Q: A histidine stands out at this site, the middle one of three at alternating positions in the chain. What protein does it belong to?

A: A HIT domain-containing protein, the target here. That histidine lies on a strand, in a site that mixes hydrophobic side chains with charged loops. Every structure and every shift in binding described here is computed, and none comes from experiment.

Q: The target sequence is: MVNFLRAPKKSIIYEDDILYVCLAKKPIAVGHTIVVFKQDVSDLSKLPDRDYDYLMDTVFATRNGLMKTLKVKKVYLVYMDETKHVHWHLIPRYKEKGFDVFKKASDILQDFSLADKIKKNLVFIKDERF

The starting design, a 65-residue minibinder, is: MVEFTPELVARVKEKFPHFADLAERLANGEKESPELLIMYIDAASFVDLDDPDGQAFVEYIEQQR

This is the structural model for those sequences.
Amino acid sequence: MVNFLRAPKKSIIYEDDILYVCLAKKPIAVGHTIVVFKQDVSDLSKLPDRDYDYLMDTVFATRNGLMKTLKVKKVYLVYMDETKHVHWHLIPRYKEKGFDVFKKASDILQDFSLADKIKKNLVFIKDERF
Amino acid sequence: MVEFTPELVARVKEKFPHFADLAERLANGEKESPELLIMYIDAASFVDLDDPDGQAFVEYIEQQR
């Protein structure tokens, strides 16, 4: 993400040389989280297989961490390519009906303490491929 | 209420180049519910909201939803 503003440090759930996981700055739901690939790759189809596998393993670990931390039964995974930089939104759904969660107004995130709570529930499988 | 003036569009395209195509399409009136959702959640996530132009961009998209 060369020309993107980096996520605030306090919003970071996980970061390494390849990707980061953060709370959304203006969440549409409590726990709205983003997994961002660091290199400026425009689409999933352009990722080497190993990077794709690691990205999706991270998305899966993050989804599980959200479900454990927030006690939610649903987390929507959203990939869209309009910005031409690979990332995934993870959007917990609580009481909303279906896709109404995507219509909610949001405010700037004030309490970043959830980042550490989700981090504690991230479990990656051991993987020599990475 | 935020106006999406040609001057604001130009600054958004310069400051946030990954949003340049989206800003131009929005300025031209190309809007649908899924498109507004994409513009909003990505802009709110990656645009510098401490920058007044970034804040205006996100607020304009929110007004269109």
């Amino acid at each position: 993400m060369v020309n993107f503003l980096r996520a605030p440090k306090k919003s970071i759930i996980y970061e390494d040389d390849i990707l980061y996981v953060c709370l959304a700055k203006k969440p549409i739901a409590v726990g709205h989280t983003i997994v961002v690939f660091k290199q400026d790759v425009s689409d999933l189809s352009k990722l080497p297989d190993r990077d794709y596998d690691y990205l999706m393993d991270t998305v899966f670990a993050t989804r599980n961490g959200l479900m454990k931390t927030l006690k939610v039964k649903k987390v929507y995974l959203v990939y869209m390519d309009e910005t031409k930089h690979v990332h995934w939104h993870l959007i917990p759904r609580y009481k909303e009906k279906g896709f109404d969660v995507f219509k909610k107004a949001s405010d700037i995130l004030q309490d970043f303490s959830l980042a550490d709570k989700i981090k504690k529930n991230l479990v990656f499988i051991k993987d020599e491929r990475f | 209420m935020v106006e999406f003036t040609p001057e604001l569009v130009a600054r958004v395209k310069e400051k946030f180049p990954h949003f340049a195509d989206l800003a131009e399409r929005l300025a031209n009136g190309e809007k649908e519910s899924p498109e507004l959702l994409i513009m909003y959640i990505d802009a709110a996530s990656f645009v510098d909201l401490d920058d007044p132009d970034g804040q205006a961009f996100v607020e304009y998209i929110e007004q269109q939803r």

How do they meet?

A: Mainly through the binder's third helix, whose Asp42 hydrogen-bonds to that histidine, target His87, and to nearby His89. Each candidate makes replacements in the current lead, initially the starting design, and is compared with it.

Q: What do H18E and D42E do?

A: Predicted binding is essentially unchanged, so the lead stays. In a binder loop, His18 hydrogen-bonds to target Asp40 and the Thr83 backbone, whereas Glu18 only grazes the surface. The longer Glu42 keeps both histidine bonds and reaches target Met80 and Glu82. Gains and losses may cancel.

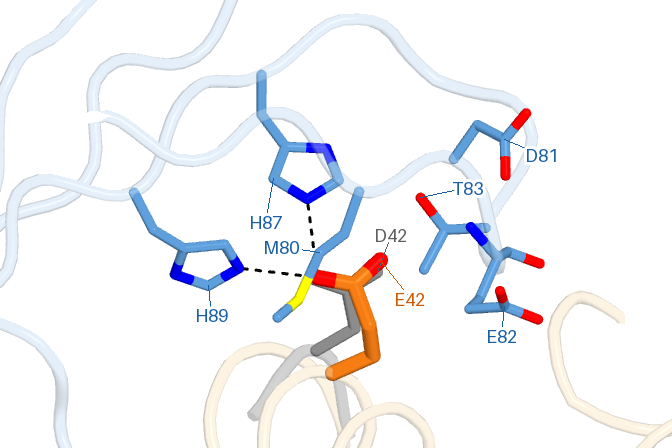
D42E beside target Met80, Glu82, His87 and His89, with the old side chain gray, the new one orange and target residues blue. Throughout, dashed lines are the polar contacts of just the one model drawn; the description keeps to bonds found in a majority of the models.

Q: And F46H with V47Y?

A: This is a poorer predicted binder, with no reliable pose. Binder Phe46 lies against target Phe4, Ile34, Val36 and His87, a largely hydrophobic patch that may suit polar histidine less well. Val47, in the following loop, bonds to target Lys25 through its backbone, and tyrosine's effect there is unclear.

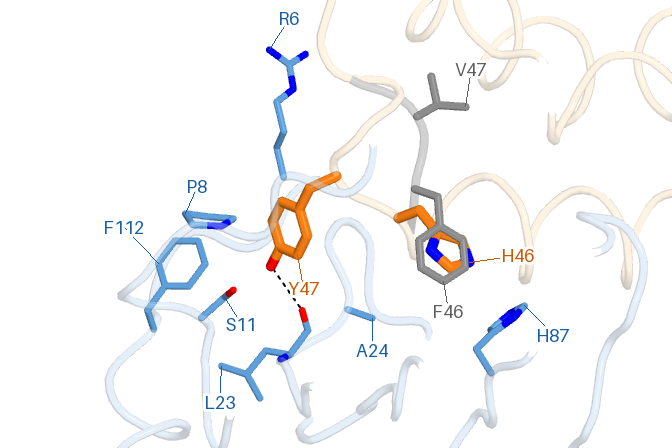
F46H and V47Y with target Arg6, Pro8, Leu23 and His87.

Q: What about E35K and Y40R, both in the third helix?

A: They are predicted to destabilize the complex. Lys35 would remove a like-charge pairing with target Glu82, but Arg40 puts positive charge where binder Tyr40 hydrogen-bonds to target Lys26 and Ser106. Repulsion from Lys26 is plausible, though the placement is too uncertain to tell.

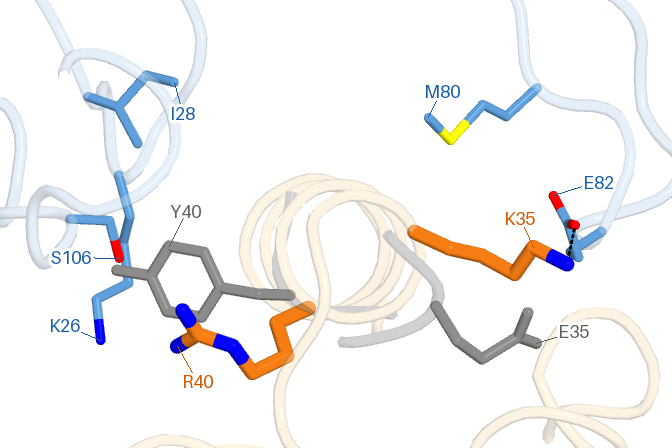
E35K and Y40R with target Lys26, Glu82 and Ser106.

Q: How do S45K and L49F fare?

A: Predicted binding is much weaker, and no dependable arrangement emerges. Binder Ser45 sits just within reach of target Ala24, Lys25, Ile34 and His89, where a long, charged lysine may not fit. Phe49 also enlarges a loop residue resting on target Lys26.

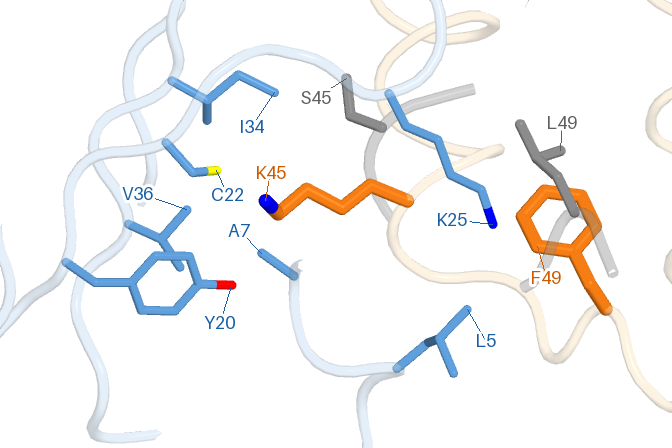
S45K and L49F with target Cys22, Lys25 and Ile34.

Q: Suppose E35R, I38V and D42N come together?

A: The result is a far poorer predicted binder, without a trustworthy pose. Arg35 reverses the charge near target Glu82, and Val38 shortens a side chain touching target Met80. Asn42 removes the charge facing target His87 and His89, perhaps weakening those hydrogen bonds, but the effects cannot be separated.

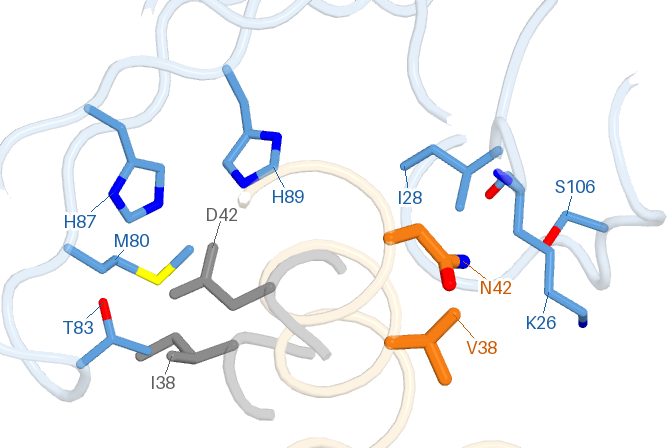
D42N and I38V, laid onto the earlier design's pose, with target Met80, His87 and His89.

Q: What happens with M39L and E62F?

A: The pair is predicted to stabilize the complex and becomes the current lead. Binder Met39 has no consistent contact, while Leu39 settles against target Met80 and Glu82. In the fourth helix, Phe62 trades a salt bridge with target Lys26 for packing against it. Either added nonpolar contact could contribute.

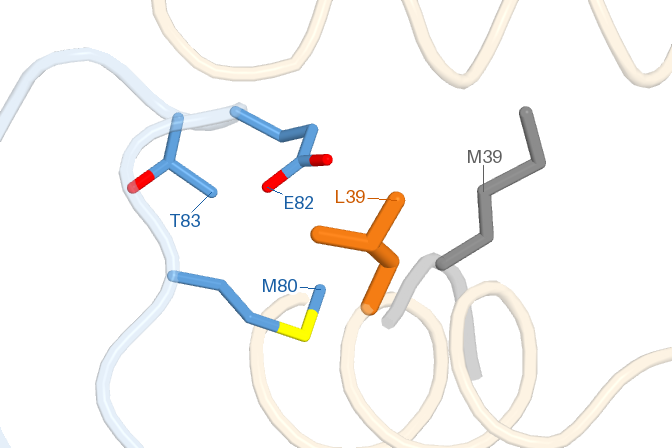
M39L with target Met80, Glu82 and Thr83.

Q: And F46S with R65L?

A: Predicted binding is far weaker, leaving the binder's position uncertain. Serine is too small to cover the patch Phe46 occupies, now target Leu5, Tyr20, Cys22, Ile34 and Val36. At the binder's end, leucine also lacks the side-chain donors with which Arg65 can bond to the target's Lys104 backbone.

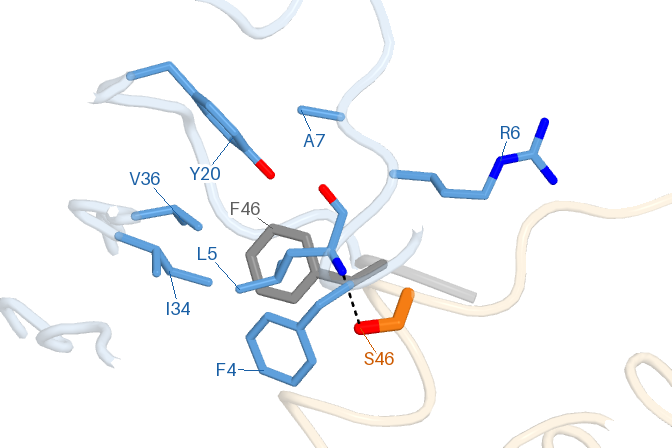
F46S with target Leu5, Tyr20, Ile34 and Val36.

Q: What of L37F, I41K and L49F?

A: They are predicted to destabilize the complex severely, and no clear pose results. Binder Ile41 nestles against target Ile28, His32 and His89, where burying lysine's charge is probably costly. Phe37 adds bulk beside target Ile28 and Phe102, while Leu49 has only a glancing contact to lose.

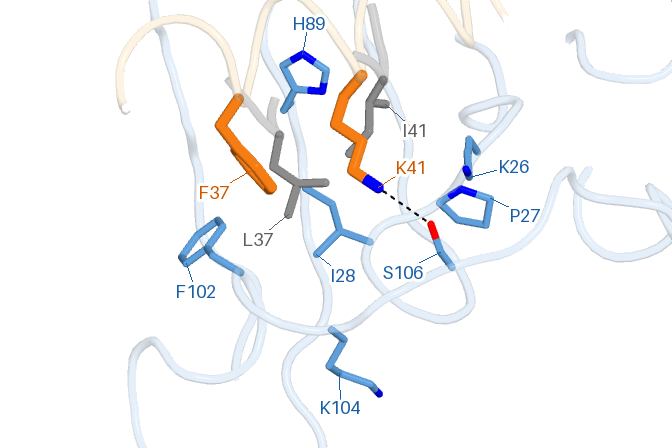
I41K and L37F with target Ile28, His89 and Phe102.

Q: How about P34D and I41F?

A: This candidate is a poorer predicted binder. Phe41 reaches further, adding target Met80 and Ile91. However, Asp34 loses proline's contact with target Phe102, and binder Leu37 leaves Ile28 and Phe102. A larger ring in one place may cost packing elsewhere along the helix.

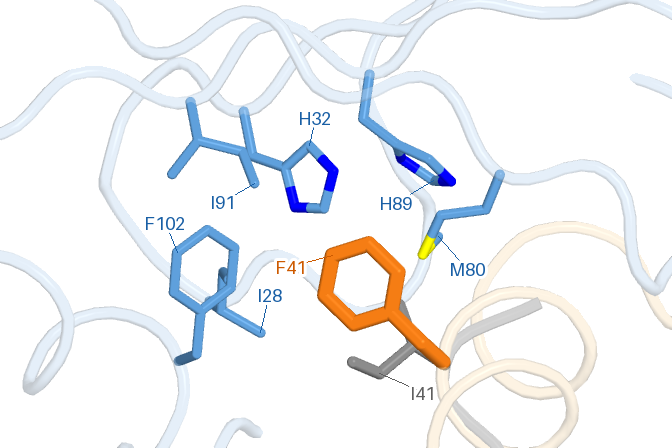
I41F, with the old binder laid onto the new pose, among target Ile28, His32, Met80, His89 and Ile91.

Q: What follows from F19L and F62Q?

A: Much weaker predicted binding, with no convincing placement. Both remove aromatic rings: binder Phe19 rests on target Phe4, and binder Phe62 on target Lys26. This candidate alone cannot say which loss matters.

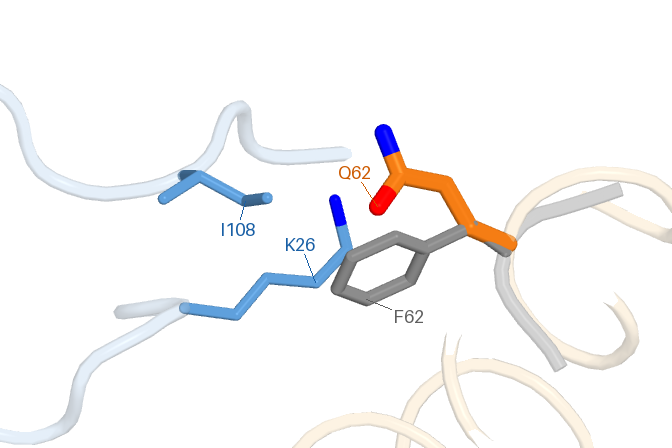
F62Q, laid onto the earlier design's pose, with target Lys26 and Ile108.

Q: And I41A, A43V and S45T, all in the third helix?

A: They give a better predicted binder, which takes over as the current lead. Thr45 keeps serine's hydrogen bond to the target's Lys25 backbone and adds packing against Ile34. Ala41 makes only light contact, and Val43 has no lasting partner. Binder Ile38 gains target Ile28 and Val78, so shrinking position 41 may let the helix settle differently. No single replacement can take the credit.

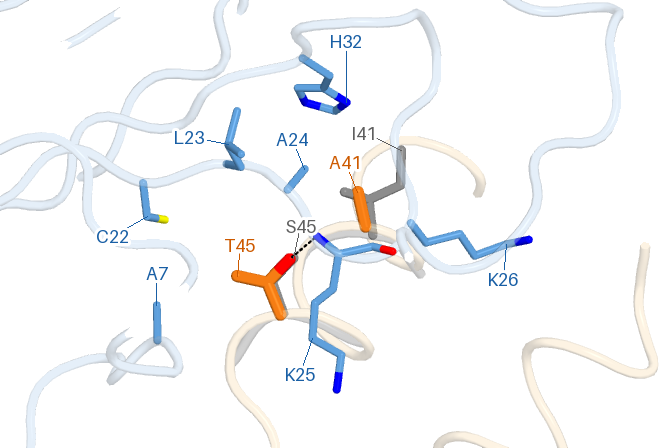
S45T and I41A with target Ala24, Lys25, Lys26 and His32.

Q: What do D42Q and F62W bring?

A: Predicted binding becomes far weaker, and the pose is unresolved. Gln42 removes the carboxylate facing target His87 and His89. Since glutamate is tolerated earlier, charge seems likelier to matter than length. Trp62 may also crowd target Lys26 and Ile108, which binder Phe62 touches.

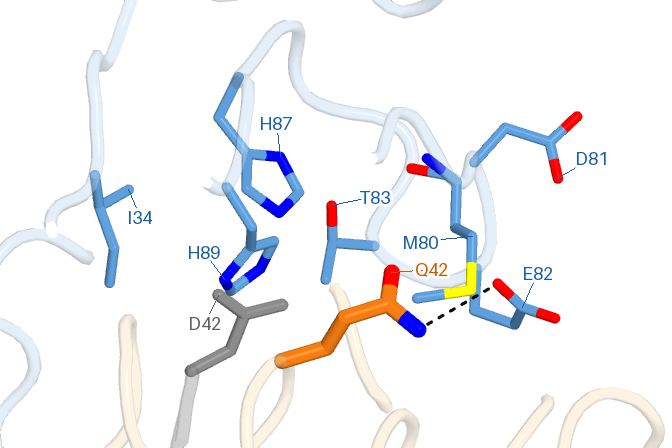
D42Q with target Met80, Glu82, His87 and His89.

Q: What about L39G, T45V and R65F?

A: These are predicted to destabilize the complex greatly, with no reliable pose. Gly39 gives up the side chain lying on target Met80 and Glu82 and may loosen the helix. Val45 lacks the hydroxyl for bonding to the target's Lys25 backbone, and Phe65 cannot keep arginine's salt bridge to target Asp107.

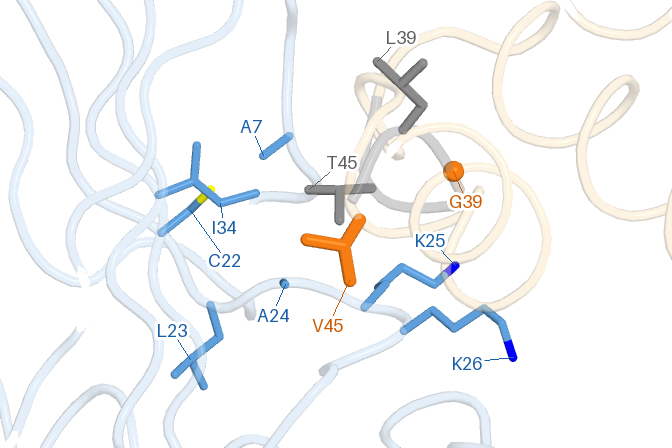
T45V and L39G, laid onto the earlier design's pose, with target Ala24, Lys25 and Ile34.

Q: How does E35L with A41V compare?

A: It is a much poorer predicted binder. Leu35 keeps target Met80 and removes the like charge near Glu82, while Val41 presses on target His32 and His89. Yet binder Pro34 loses target Phe102, binder Ile38 loses Ile28, and Arg65 loses its salt bridge. Added bulk at 41 may shift the helix, though Leu35 could share responsibility.

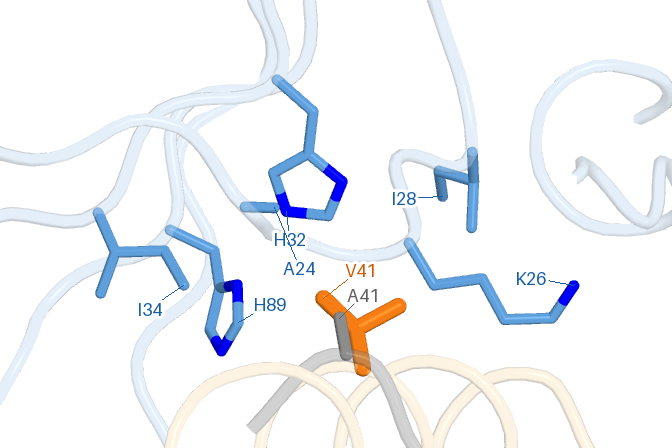
A41V with target Ile28, His32 and His89.

Q: And A44F, T45V and F46Y?

A: Predicted binding is again much weaker, and the binder cannot be placed with confidence. Phe44 puts a large ring where alanine meets target Lys25, and Val45 removes the hydroxyl. Tyr46 brings a polar group to the mostly nonpolar patch around target Leu5, Ile34 and Val36. Any of these could hurt.

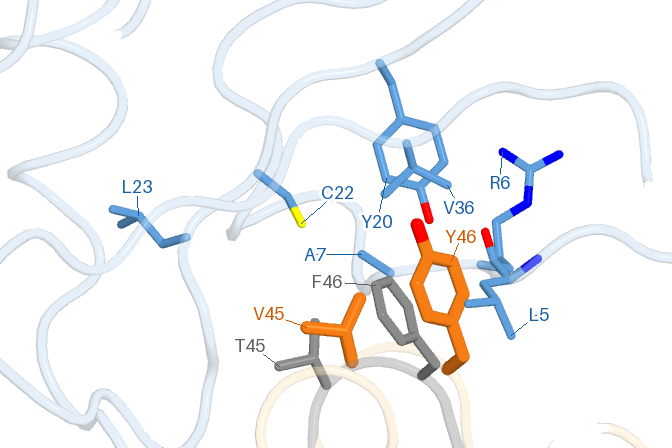
F46Y and T45V, laid onto the earlier design's pose, with target Leu5, Tyr20, Cys22 and Val36.

Q: What happens when F62Q is paired with R65H?

A: Predicted binding is stronger, and both enter the current lead. Gln62 keeps target Ile108 but leaves Lys26. His65 only skims target Ala105, giving up the Asp107 salt bridge but also a like-charge encounter with Lys26, which may be the benefit. This casts suspicion on F19L in the earlier F62Q candidate, although the lead differs.

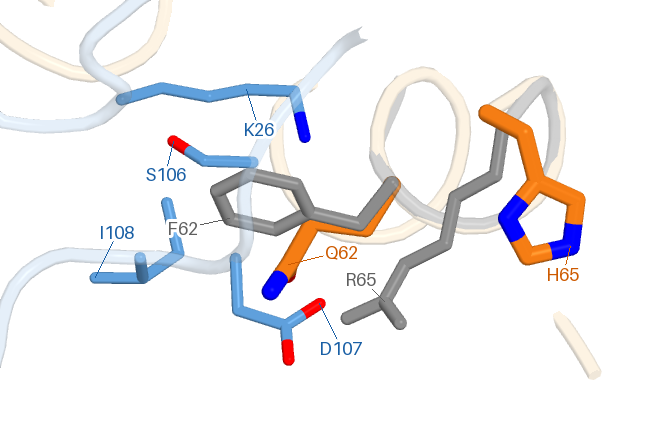
R65H and F62Q with target Lys26, Ser106, Asp107 and Ile108.

Q: What about V12I and I38V?

A: They are predicted to stabilize the complex, and both are carried forward. Position 12, in the binder's first helix, has no steady target contact either way. Val38 retains target Ile28, Val78, Met80 and His89 but loses Phe102. Binder His18 and Phe19 gain target Leu5, while Phe19 and Phe46 leave Phe4. These contacts do not clearly explain the gain.

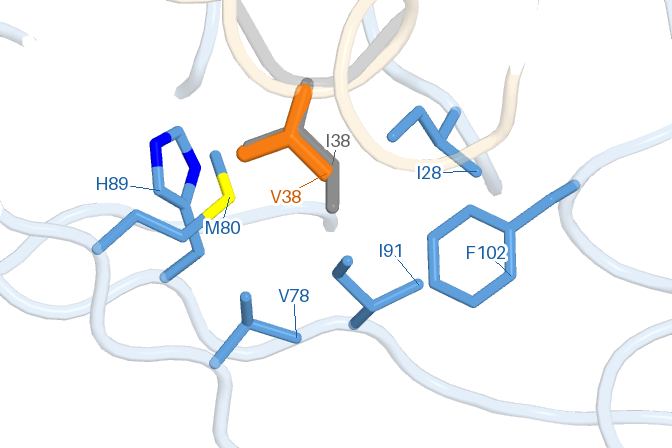
I38V with target Ile28, Val78, Met80, His89 and Phe102.

Q: And F46I with D48Q?

A: The outcome is a far poorer predicted binder. Ile46 still touches target Ile34 and Val36 but leaves Leu5 and Ala7, while Gln48, in a binder loop, gains target Asn3 and Arg6. Binder His18 loses target Leu5 and its hydrogen bonds to Asp40 and Thr83. The new contacts apparently do not repay that rearrangement.

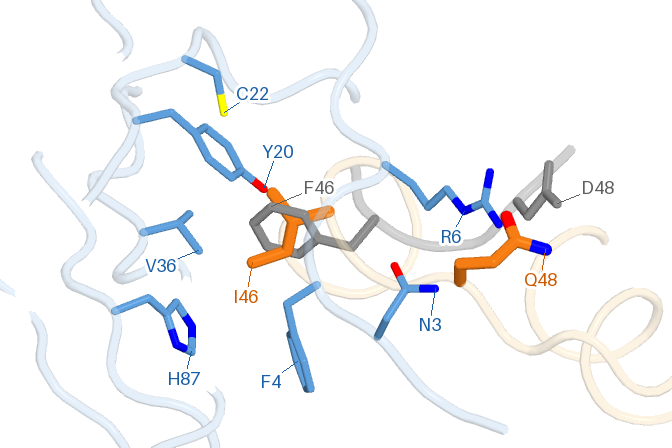
F46I and D48Q with target Asn3, Phe4, Arg6, Tyr20 and Val36.

Q: How do V38H and D48S fare?

A: They are predicted to destabilize the complex substantially. His38 keeps valine's neighbors and adds target Ile91 and Phe102, but a polar ring may be unwelcome in such hydrophobic surroundings. Binder His18 again loses target Leu5. Position 48 has no stable contact before or after, although an indirect effect remains possible.

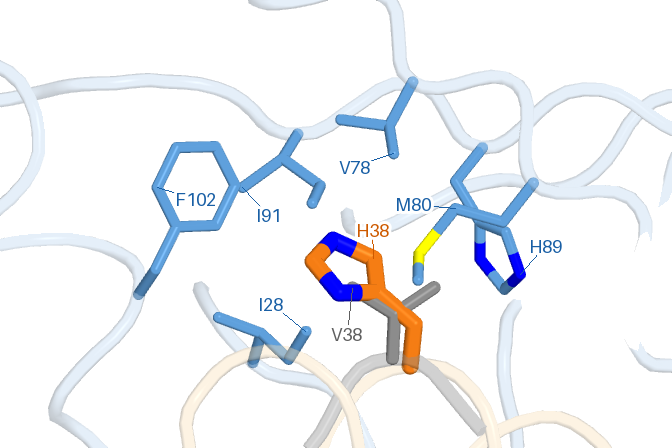
V38H with target Ile28, Val78, Met80, Ile91 and Phe102.

Q: Which design is best overall?

A: The current lead, carrying V12I, I38V, M39L, I41A, A43V, S45T, E62Q and R65H. It is a far better predicted binder than the start, with a confidently modelled interface.

Its sequence is: MVEFTPELVARIKEKFPHFADLAERLANGEKESPELLVLYADVATFVDLDDPDGQAFVEYIQQQH

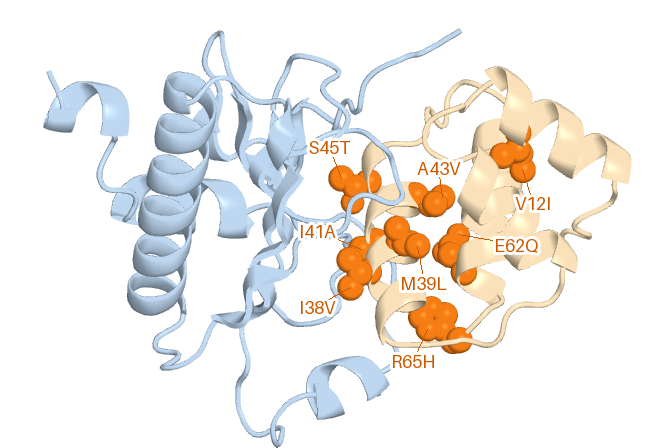
The final complex, with the target pale blue, the binder pale orange and side chains that differ from the start as orange spheres.

Q: So what does this target want from a binder?

A: The predictions favor a helix with an acidic side chain at binder position 42, facing target His87 and His89, and phenylalanine at 46, covering Leu5, Ile34 and Val36. Around these, they favor aliphatic residues at 38 and 39 against target Met80, little bulk at 41, and a small hydroxyl side chain at 45 for the Lys25 backbone. Binder Pro34 and Leu37 cover target Phe102, His18 and Phe19 meet Leu5 and Thr83, and neutral polar residues suit 62 and 65.

They disfavor neutral amides at 42, substitutes for Phe46, histidine at 38, and lysine at 41 or 45. Because the replacements come in groups, each preference is an inference, and extra contacts alone do not ensure stronger predicted binding.